# Mutating a nanobody against a Trm112 family protein

The target, a Trm112 family protein from environmental samples (possibly a single domain of it): MNRKMLEILACPIDKFHPLELFANKSDDEKVAEGTLYCQECSRFFPIIDEIPIMLPDELRDKKQDIEFLKRNIKELPEKIVKQASPWHL

The starting binder, a nanobody: QVQLVESGGGLVQAGGSLRLSCAASGFTGSIYAAAWYRQAPGKEREWVAAIIVIRGSTRYADSVKGRFTISRDNAKNTVYLQMNSLKPEDTAVYYCNVYILDSYGRFGSYWGQGTQVTVSA

Predicted structure:
Amino acid sequence: MNRKMLEILACPIDKFHPLELFANKSDDEKVAEGTLYCQECSRFFPIIDEIPIMLPDELRDKKQDIEFLKRNIKELPEKIVKQASPWHL
Amino acid sequence: QVQLVESGGGLVQAGGSLRLSCAASGFTGSIYAAAWYRQAPGKEREWVAAIIVIRGSTRYADSVKGRFTISRDNAKNTVYLQMNSLKPEDTAVYYCNVYILDSYGRFGSYWGQGTQVTVSA
Repeated sequence: MNRKMLEILACPIDKFHPLELFANKSDDEKVAEGTLYCQECSRFFPIIDEIPIMLPDELRDKKQDIEFLKRNIKELPEKIVKQASPWHL
Repeated sequence: QVQLVESGGGLVQAGGSLRLSCAASGFTGSIYAAAWYRQAPGKEREWVAAIIVIRGSTRYADSVKGRFTISRDNAKNTVYLQMNSLKPEDTAVYYCNVYILDSYGRFGSYWGQGTQVTVSA
């Protein structure tokens, strides 16, 4: 994901902007792996291979999302890891 | 302007098969996810199947697992729903939902107008 996209990205559920970014693998221009967070609905959205997974809950895969949270746990606050929607650790 | 054209619906007897198509055009960039939804008369729209391209995964509602298969053709920007062993309960309007990342890095969600599937006993 290009970091400049944060200027235009909104939550796909409630259209809230801006989204909060927690980068795990990144440089100054791009985020290869990380998490977008909507403070309005408390949803997280994975960034995988530079692509943010901006999908509604029914299109999300719980098993893959849980594994993603475990892989990124060092870079994420408790509000995401323990409390986020659609699921958490 | 993104356009979605759904096709492949119709009348079929129980136990039969149909293949729905959803052809996407009018955009630059790529489809990163797609889904099929359906709505029967007097009921809420329900999710049926999804394909998440970046994760290489497919998901299905419990009511269609083992009978329906979602797929896509990258070259044609087309998403498919193969429906086998159809039941009268599968009668609905089927809607294609496509998630596109454009060449400017913007995300969009787009819906087709629906195609009728009717399964007779």

The site spans the target's N-terminal region, Met1 to Ala10, a largely hydrophobic stretch from Ile48 to Leu59, and the polar residues just beyond. The nanobody's binding loops divide this surface: CDR1 lies near target Leu55, CDR2 reaches from Ile48 to Asp65, and CDR3 bridges the hydrophobic stretch and the N-terminal region. Numbering is sequential along each chain and follows no antibody scheme. All structures and binding effects here are computed, not measured.

## Arginine 55 to threonine

Binder Arg55, in CDR2, rests against target Ile48, hydrogen-bonds to Gln64 and forms a salt bridge with Asp65. The modeled complex suggests that threonine here tightens binding relative to the starting design.

Thr55 keeps only the Gln64 hydrogen bond, but binder Ser57 now bonds to target Asp61, and binder Tyr32 reaches target Ile51. The shorter side chain may let its neighbors settle closer. This variant becomes the parent sequence, on which further mutations are made.

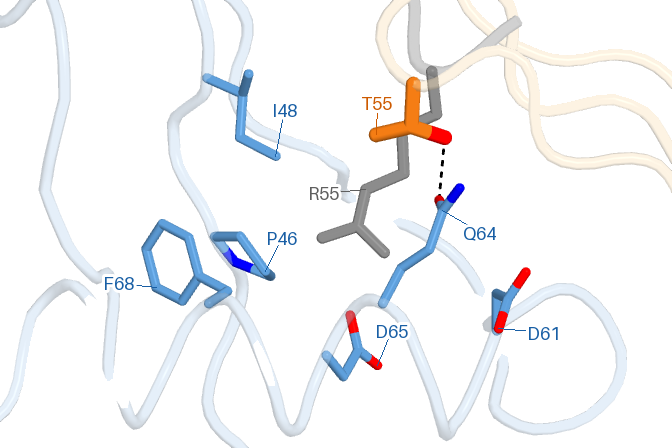
Arginine 55 to threonine, with the old side chain gray, the new one orange, and target residues including Ile48, Gln64 and Asp65 blue. Here and below, any dashes link polar atoms that lie close in one sampled model; the text follows the consensus of the predictions, so the two can differ.

## Alanine 35 to glutamine

Binder Ala35, in CDR1, sits against target Leu59. The complex with glutamine here is likely far looser than with the parent sequence.

No reliable pose emerges, but a long polar side chain plausibly cannot fit where a methyl group meets leucine. Alanine stays.

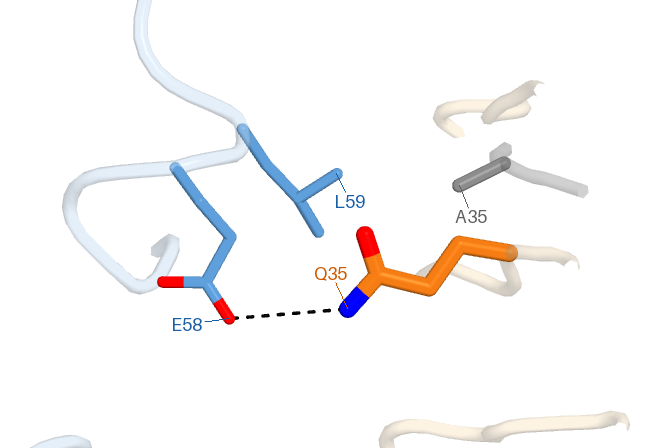
Alanine 35 to glutamine, beside target Glu58 and Leu59.

## Leucine 101 to arginine

Binder Leu101, in CDR3, touches target Met5. Versus the parent sequence, the arginine variant is predicted to bind worse.

Its placement is uncertain, though a charge probably suits these nonpolar surroundings poorly. The mutation is dropped.

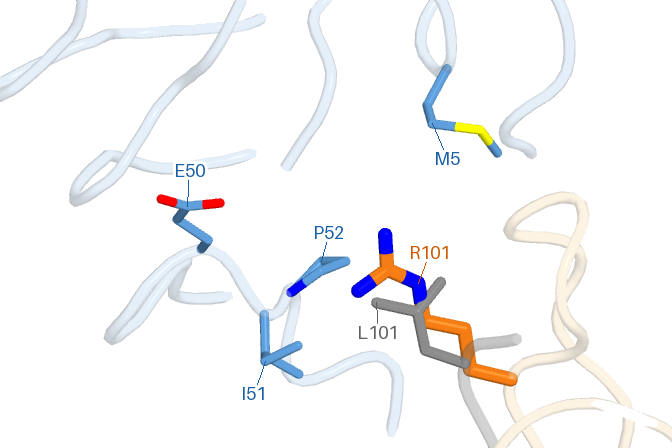
Leucine 101 to arginine, near target Met5, Glu50, Ile51 and Pro52.

## Tyrosine 32 to isoleucine

Binder Tyr32, in CDR1, lies across target Ile51, Ile53 and Leu55 and hydrogen-bonds to the Met54 backbone. Modeling suggests that isoleucine loosens binding relative to the parent sequence.

Ile32 retains target Ile53 and Leu55 but loses Ile51 and the hydrogen bond, while binder Ala35 parts from target Leu59. Hydrophobicity alone apparently cannot replace tyrosine's reach and hydroxyl, and Tyr32 stays.

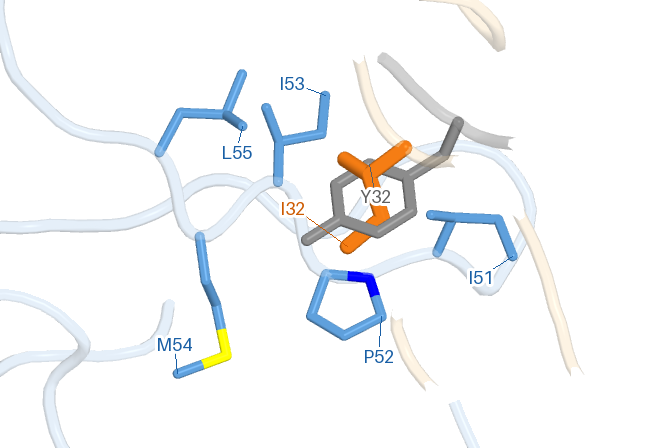
Tyrosine 32 to isoleucine, along target Ile51 through Leu55.

## Leucine 101 to methionine

Methionine replaces binder Leu101, the neighbor of target Met5. The resulting complex is likely about as tight as with the parent sequence.

Met101 touches target Ile51 instead, seemingly trading one nonpolar contact for a comparable one. The parent sequence is unchanged.

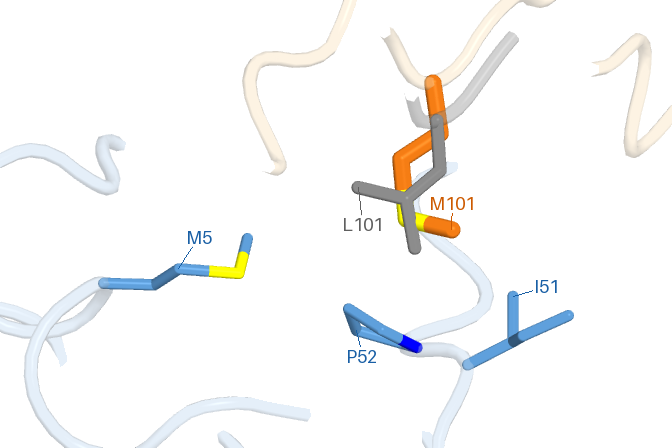
Leucine 101 to methionine, with target Met5, Ile51 and Pro52.

## Tyrosine 99 to lysine

Binder Tyr99, in CDR3, covers target Leu55, Pro56 and Leu59. Versus the parent sequence, the lysine variant is expected to bind far worse.

The model cannot place it with confidence. A flexible, charged chain is presumably a poor substitute for a ring on this hydrophobic patch. Tyrosine stays.

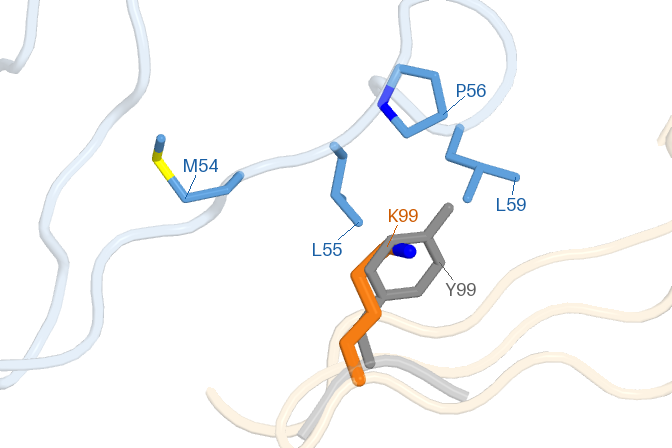
Tyrosine 99 to lysine, facing target Leu55, Pro56 and Leu59.

## Arginine 59 to alanine and glycine 105 to alanine

Binder Arg59, in CDR2, hydrogen-bonds to the backbone of target Glu58, Leu59 and Arg60 and leans on Arg60 and Asp61. Binder Gly105, in CDR3, grazes target Met5 and Ile8. The model suggests that alanine at both positions greatly loosens binding relative to the parent sequence.

There is no dependable pose to inspect. Losing arginine's hydrogen bonds is a plausible cause, but the two effects cannot be separated. Neither mutation is kept.

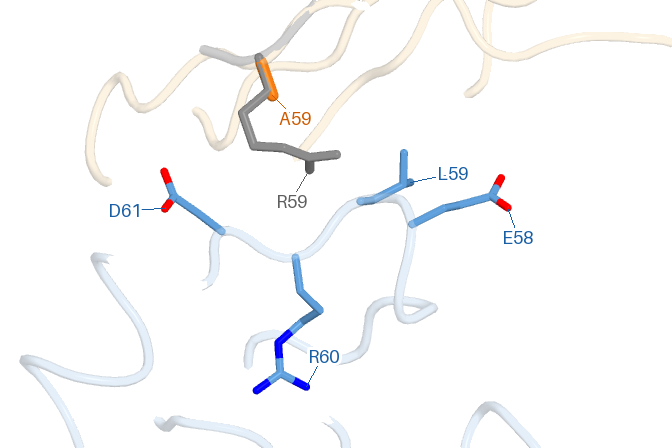
Arginine 59 to alanine, overlaid on the parent's pose beside target Glu58 through Asp61.

## Isoleucine 54 to leucine

In the parent sequence, binder Ile54 of CDR2 contacts target Asp49 and Ile51. The complex bearing leucine is likely looser.

Leu54 exchanges target Asp49 for Ile48, and binder Ser57 loses its packing against target Asp61. Since the side chains are isomers, the position of the branch probably matters. Isoleucine stays.

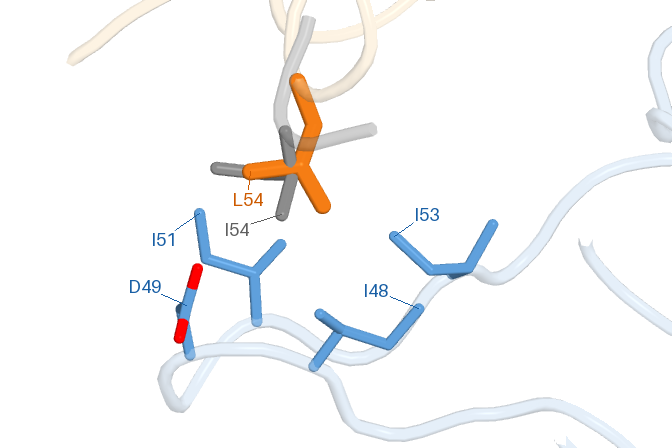
Isoleucine 54 to leucine, among target Ile48, Asp49, Ile51 and Ile53.

## Threonine 55 to serine

Binder Thr55 hydrogen-bonds to target Gln64. Versus the parent sequence, the serine variant is predicted to bind far worse.

Its docking is unresolved. Serine keeps a hydroxyl, so threonine's methyl group may be needed to orient that hydroxyl or shape the loop. Threonine stays.

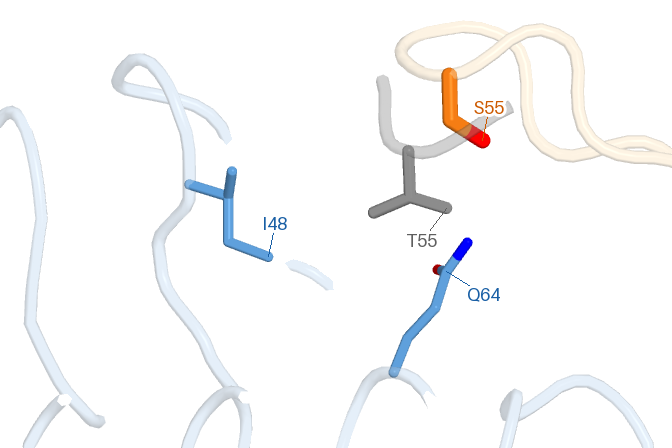
Threonine 55 to serine, near target Ile48 and Gln64.

## Leucine 101 to tryptophan

Tryptophan takes the place of binder Leu101, against target Met5. The modeled complex suggests tighter binding than with the parent sequence.

Trp101 keeps target Met5 and adds Met1, Leu9 and Pro52. Its broad ring appears to fill a nonpolar hollow that leucine and methionine only partly cover and arginine suits poorly. The mutation is carried forward.

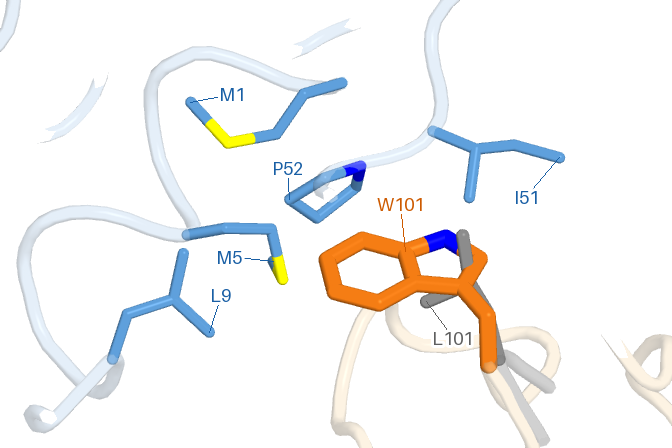
Leucine 101 to tryptophan, among target Met1, Met5, Leu9 and Pro52.

## Phenylalanine 107 to tyrosine

Binder Phe107, in CDR3, rests on target Leu9. The complex with tyrosine here is likely tighter than with the parent sequence.

Tyr107 contacts target Ile8 and Leu9 and hydrogen-bonds to the backbone of Ile8 and Ala10. Binder Thr55 also gains packing against target Gln64. The added hydroxyl probably anchors the ring to exposed backbone, and Tyr107 joins the parent sequence.

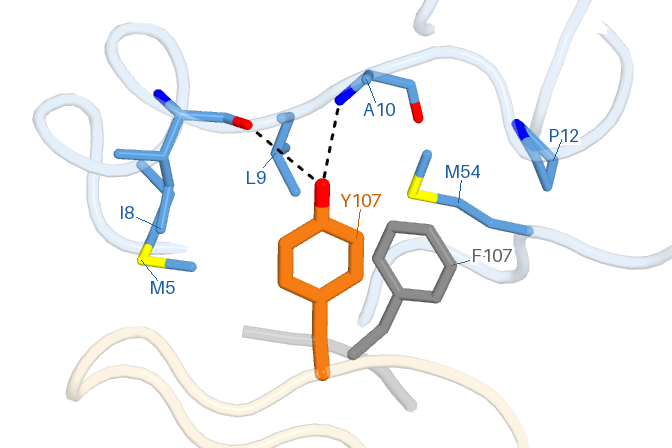
Phenylalanine 107 to tyrosine, beside target Ile8, Leu9 and Ala10.

## Threonine 55 to alanine

Binder Thr55 now both hydrogen-bonds to and presses against target Gln64. Versus the parent sequence, the alanine variant is computed to bind far worse.

Ala55 hardly reaches Gln64. Binder Ser57 also loses packing with target Asp61, and binder Tyr107 its bond to target Ala10. Together with the serine result, this suggests that both hydroxyl and methyl matter. Threonine stays.

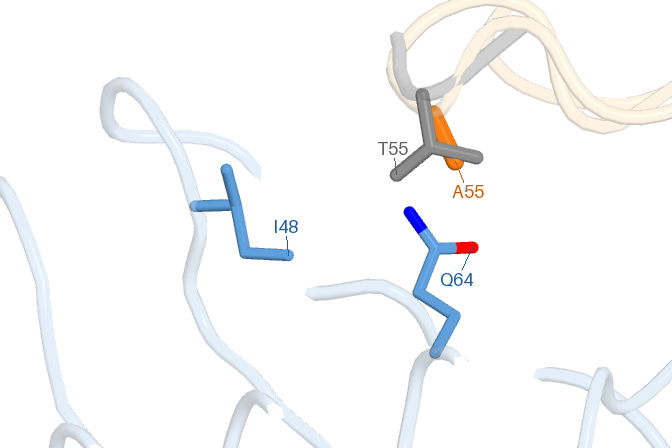
Threonine 55 to alanine, near target Ile48 and Gln64.

## Tyrosine 107 to isoleucine

Binder Tyr107 engages target Ile8, Leu9 and Ala10. Modeling suggests that isoleucine loosens binding greatly relative to the parent sequence.

Ile107 touches target Leu9 and Met54 but lacks the backbone hydrogen bonds, and binder Trp101 loses target Leu9. Tyrosine may therefore also help position the rest of CDR3, and it is retained.

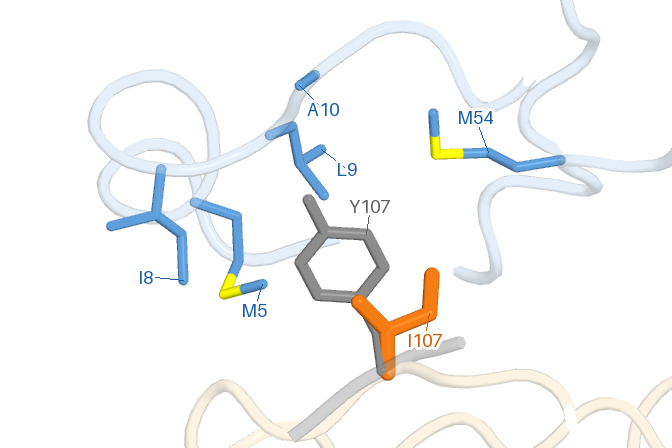
Tyrosine 107 to isoleucine, with target Ile8, Leu9, Ala10 and Met54.

## Serine 30 to valine and glycine 105 to arginine

Binder Ser30, in CDR1, brushes target Ile51, and binder Gly105 skims target Met5 and Ile8. The complex bearing valine and arginine, respectively, is likely tighter than with the parent sequence.

Val30 remains marginal and Arg105 finds no lasting partner, although binder Tyr107 gains contact with target Met54. The mutated residues' contacts do not explain the gain, and neither can be credited alone. Both are carried forward.

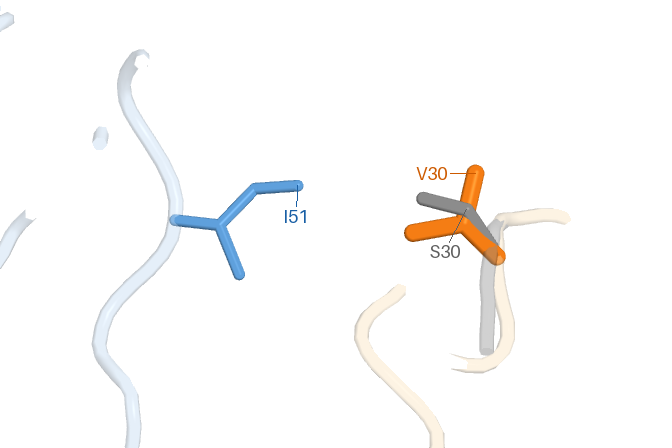
Serine 30 to valine, near target Ile51.

## Alanine 50 to isoleucine

Binder Ala50, in CDR2, only just reaches target Leu59. Versus the parent sequence, the isoleucine variant is predicted to bind about equally well.

Ile50 sits against target Leu59, but binder Arg59 loses packing with target Arg60, perhaps canceling the benefit. Alanine stays.

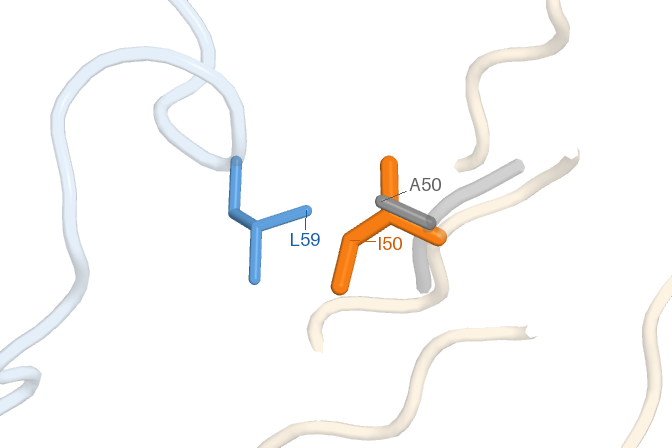
Alanine 50 to isoleucine, beside target Leu59.

## Tyrosine 104 to phenylalanine

Binder Tyr104, in CDR3, touches and hydrogen-bonds to target Asn2. The modeled complex suggests that phenylalanine leaves binding about level with the parent sequence.

Phe104 makes no persistent contact, and binder Tyr107 loses target Met54. The Asn2 bond may be worth little because water can replace it. The mutation is not adopted.

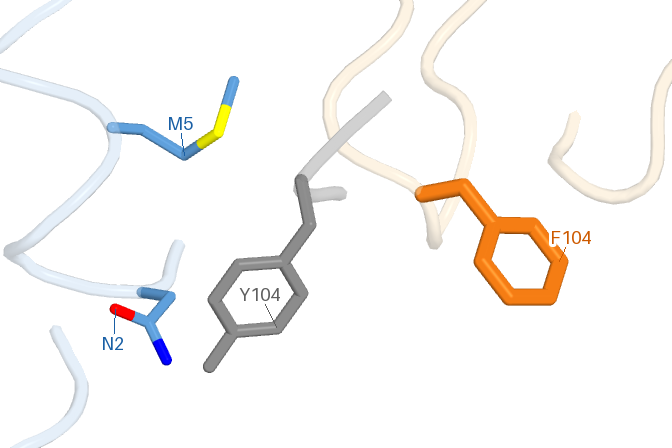
Tyrosine 104 to phenylalanine, near target Asn2 and Met5.

## Serine 57 to tyrosine

Binder Ser57, in CDR2, lies against target Asp61 and hydrogen-bonds to it. The complex with tyrosine here is likely far looser than with the parent sequence.

Tyr57 makes the same kinds of contact, so these leave the loss unexplained. Its bulk may strain the loop. Serine stays.

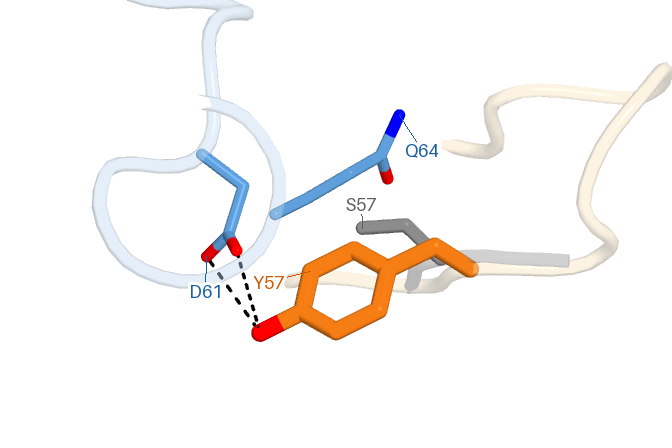
Serine 57 to tyrosine, with target Asp61 and Gln64.

## Tyrosine 99 to asparagine and tyrosine 104 to serine

Binder Tyr99 covers target Leu55, Pro56 and Leu59, while binder Tyr104 bonds to target Asn2. Versus the parent sequence, the double variant is expected to bind far worse.

Asn99 keeps only target Leu55, and Ser104 merely grazes target Met5. The earlier single mutations point toward position 99, but neither of these substitutions is tested alone. Both are dropped.

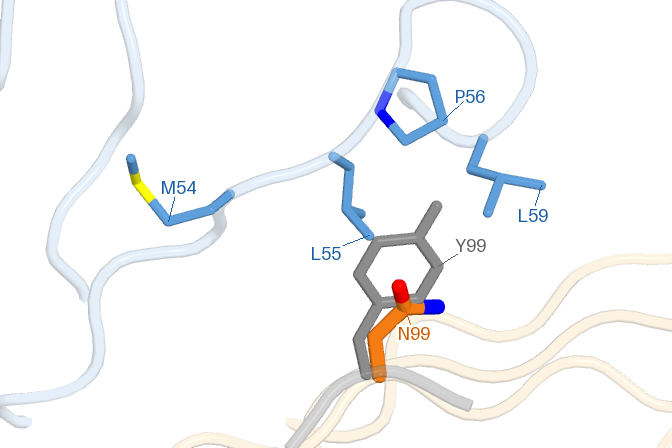
Tyrosine 99 to asparagine, facing target Leu55, Pro56 and Leu59.

## The resulting design and what the target favors

The best design overall: QVQLVESGGGLVQAGGSLRLSCAASGFTGVIYAAAWYRQAPGKEREWVAAIIVITGSTRYADSVKGRFTISRDNAKNTVYLQMNSLKPEDTAVYYCNVYIWDSYRRYGSYWGQGTQVTVSA

It carries Val30, Thr55, Trp101, Arg105 and Tyr107. Its interface is modeled with confidence, and it is predicted to bind far better than the starting nanobody.

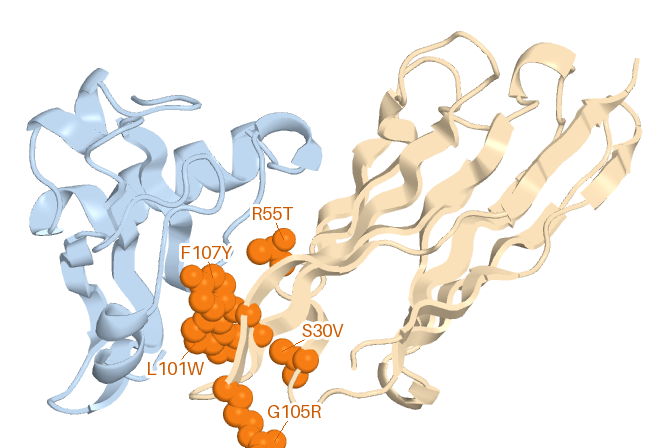
The final complex, with the target pale blue, the binder pale orange and the mutated side chains as orange spheres.

The predictions favor aromatic side chains over the target's hydrophobic surface. Binder Tyr99 covers target Leu55, Pro56 and Leu59, and binder Trp101 fills the space around target Met5, Leu9 and Pro52. Where target backbone is within reach, they favor tyrosine, as at binder positions 32 and 107, whose hydroxyls bond to it.

At the polar edge, they favor a compact CDR2, with binder Thr55 on target Gln64, binder Ser57 on target Asp61, and isoleucine over leucine at binder position 54. Binder Arg59 appears worth keeping for its bonds to target backbone, although its contribution, like those of binder Val30 and Arg105, is never isolated.

On the binder, isoleucine at 50 and phenylalanine at 104 are modeled as neutral. The predictions disfavor positive charge at 99 or 101, added bulk such as glutamine at 35 or tyrosine at 57, trimming Thr55, and replacing Tyr32 or Tyr107 with an aliphatic side chain.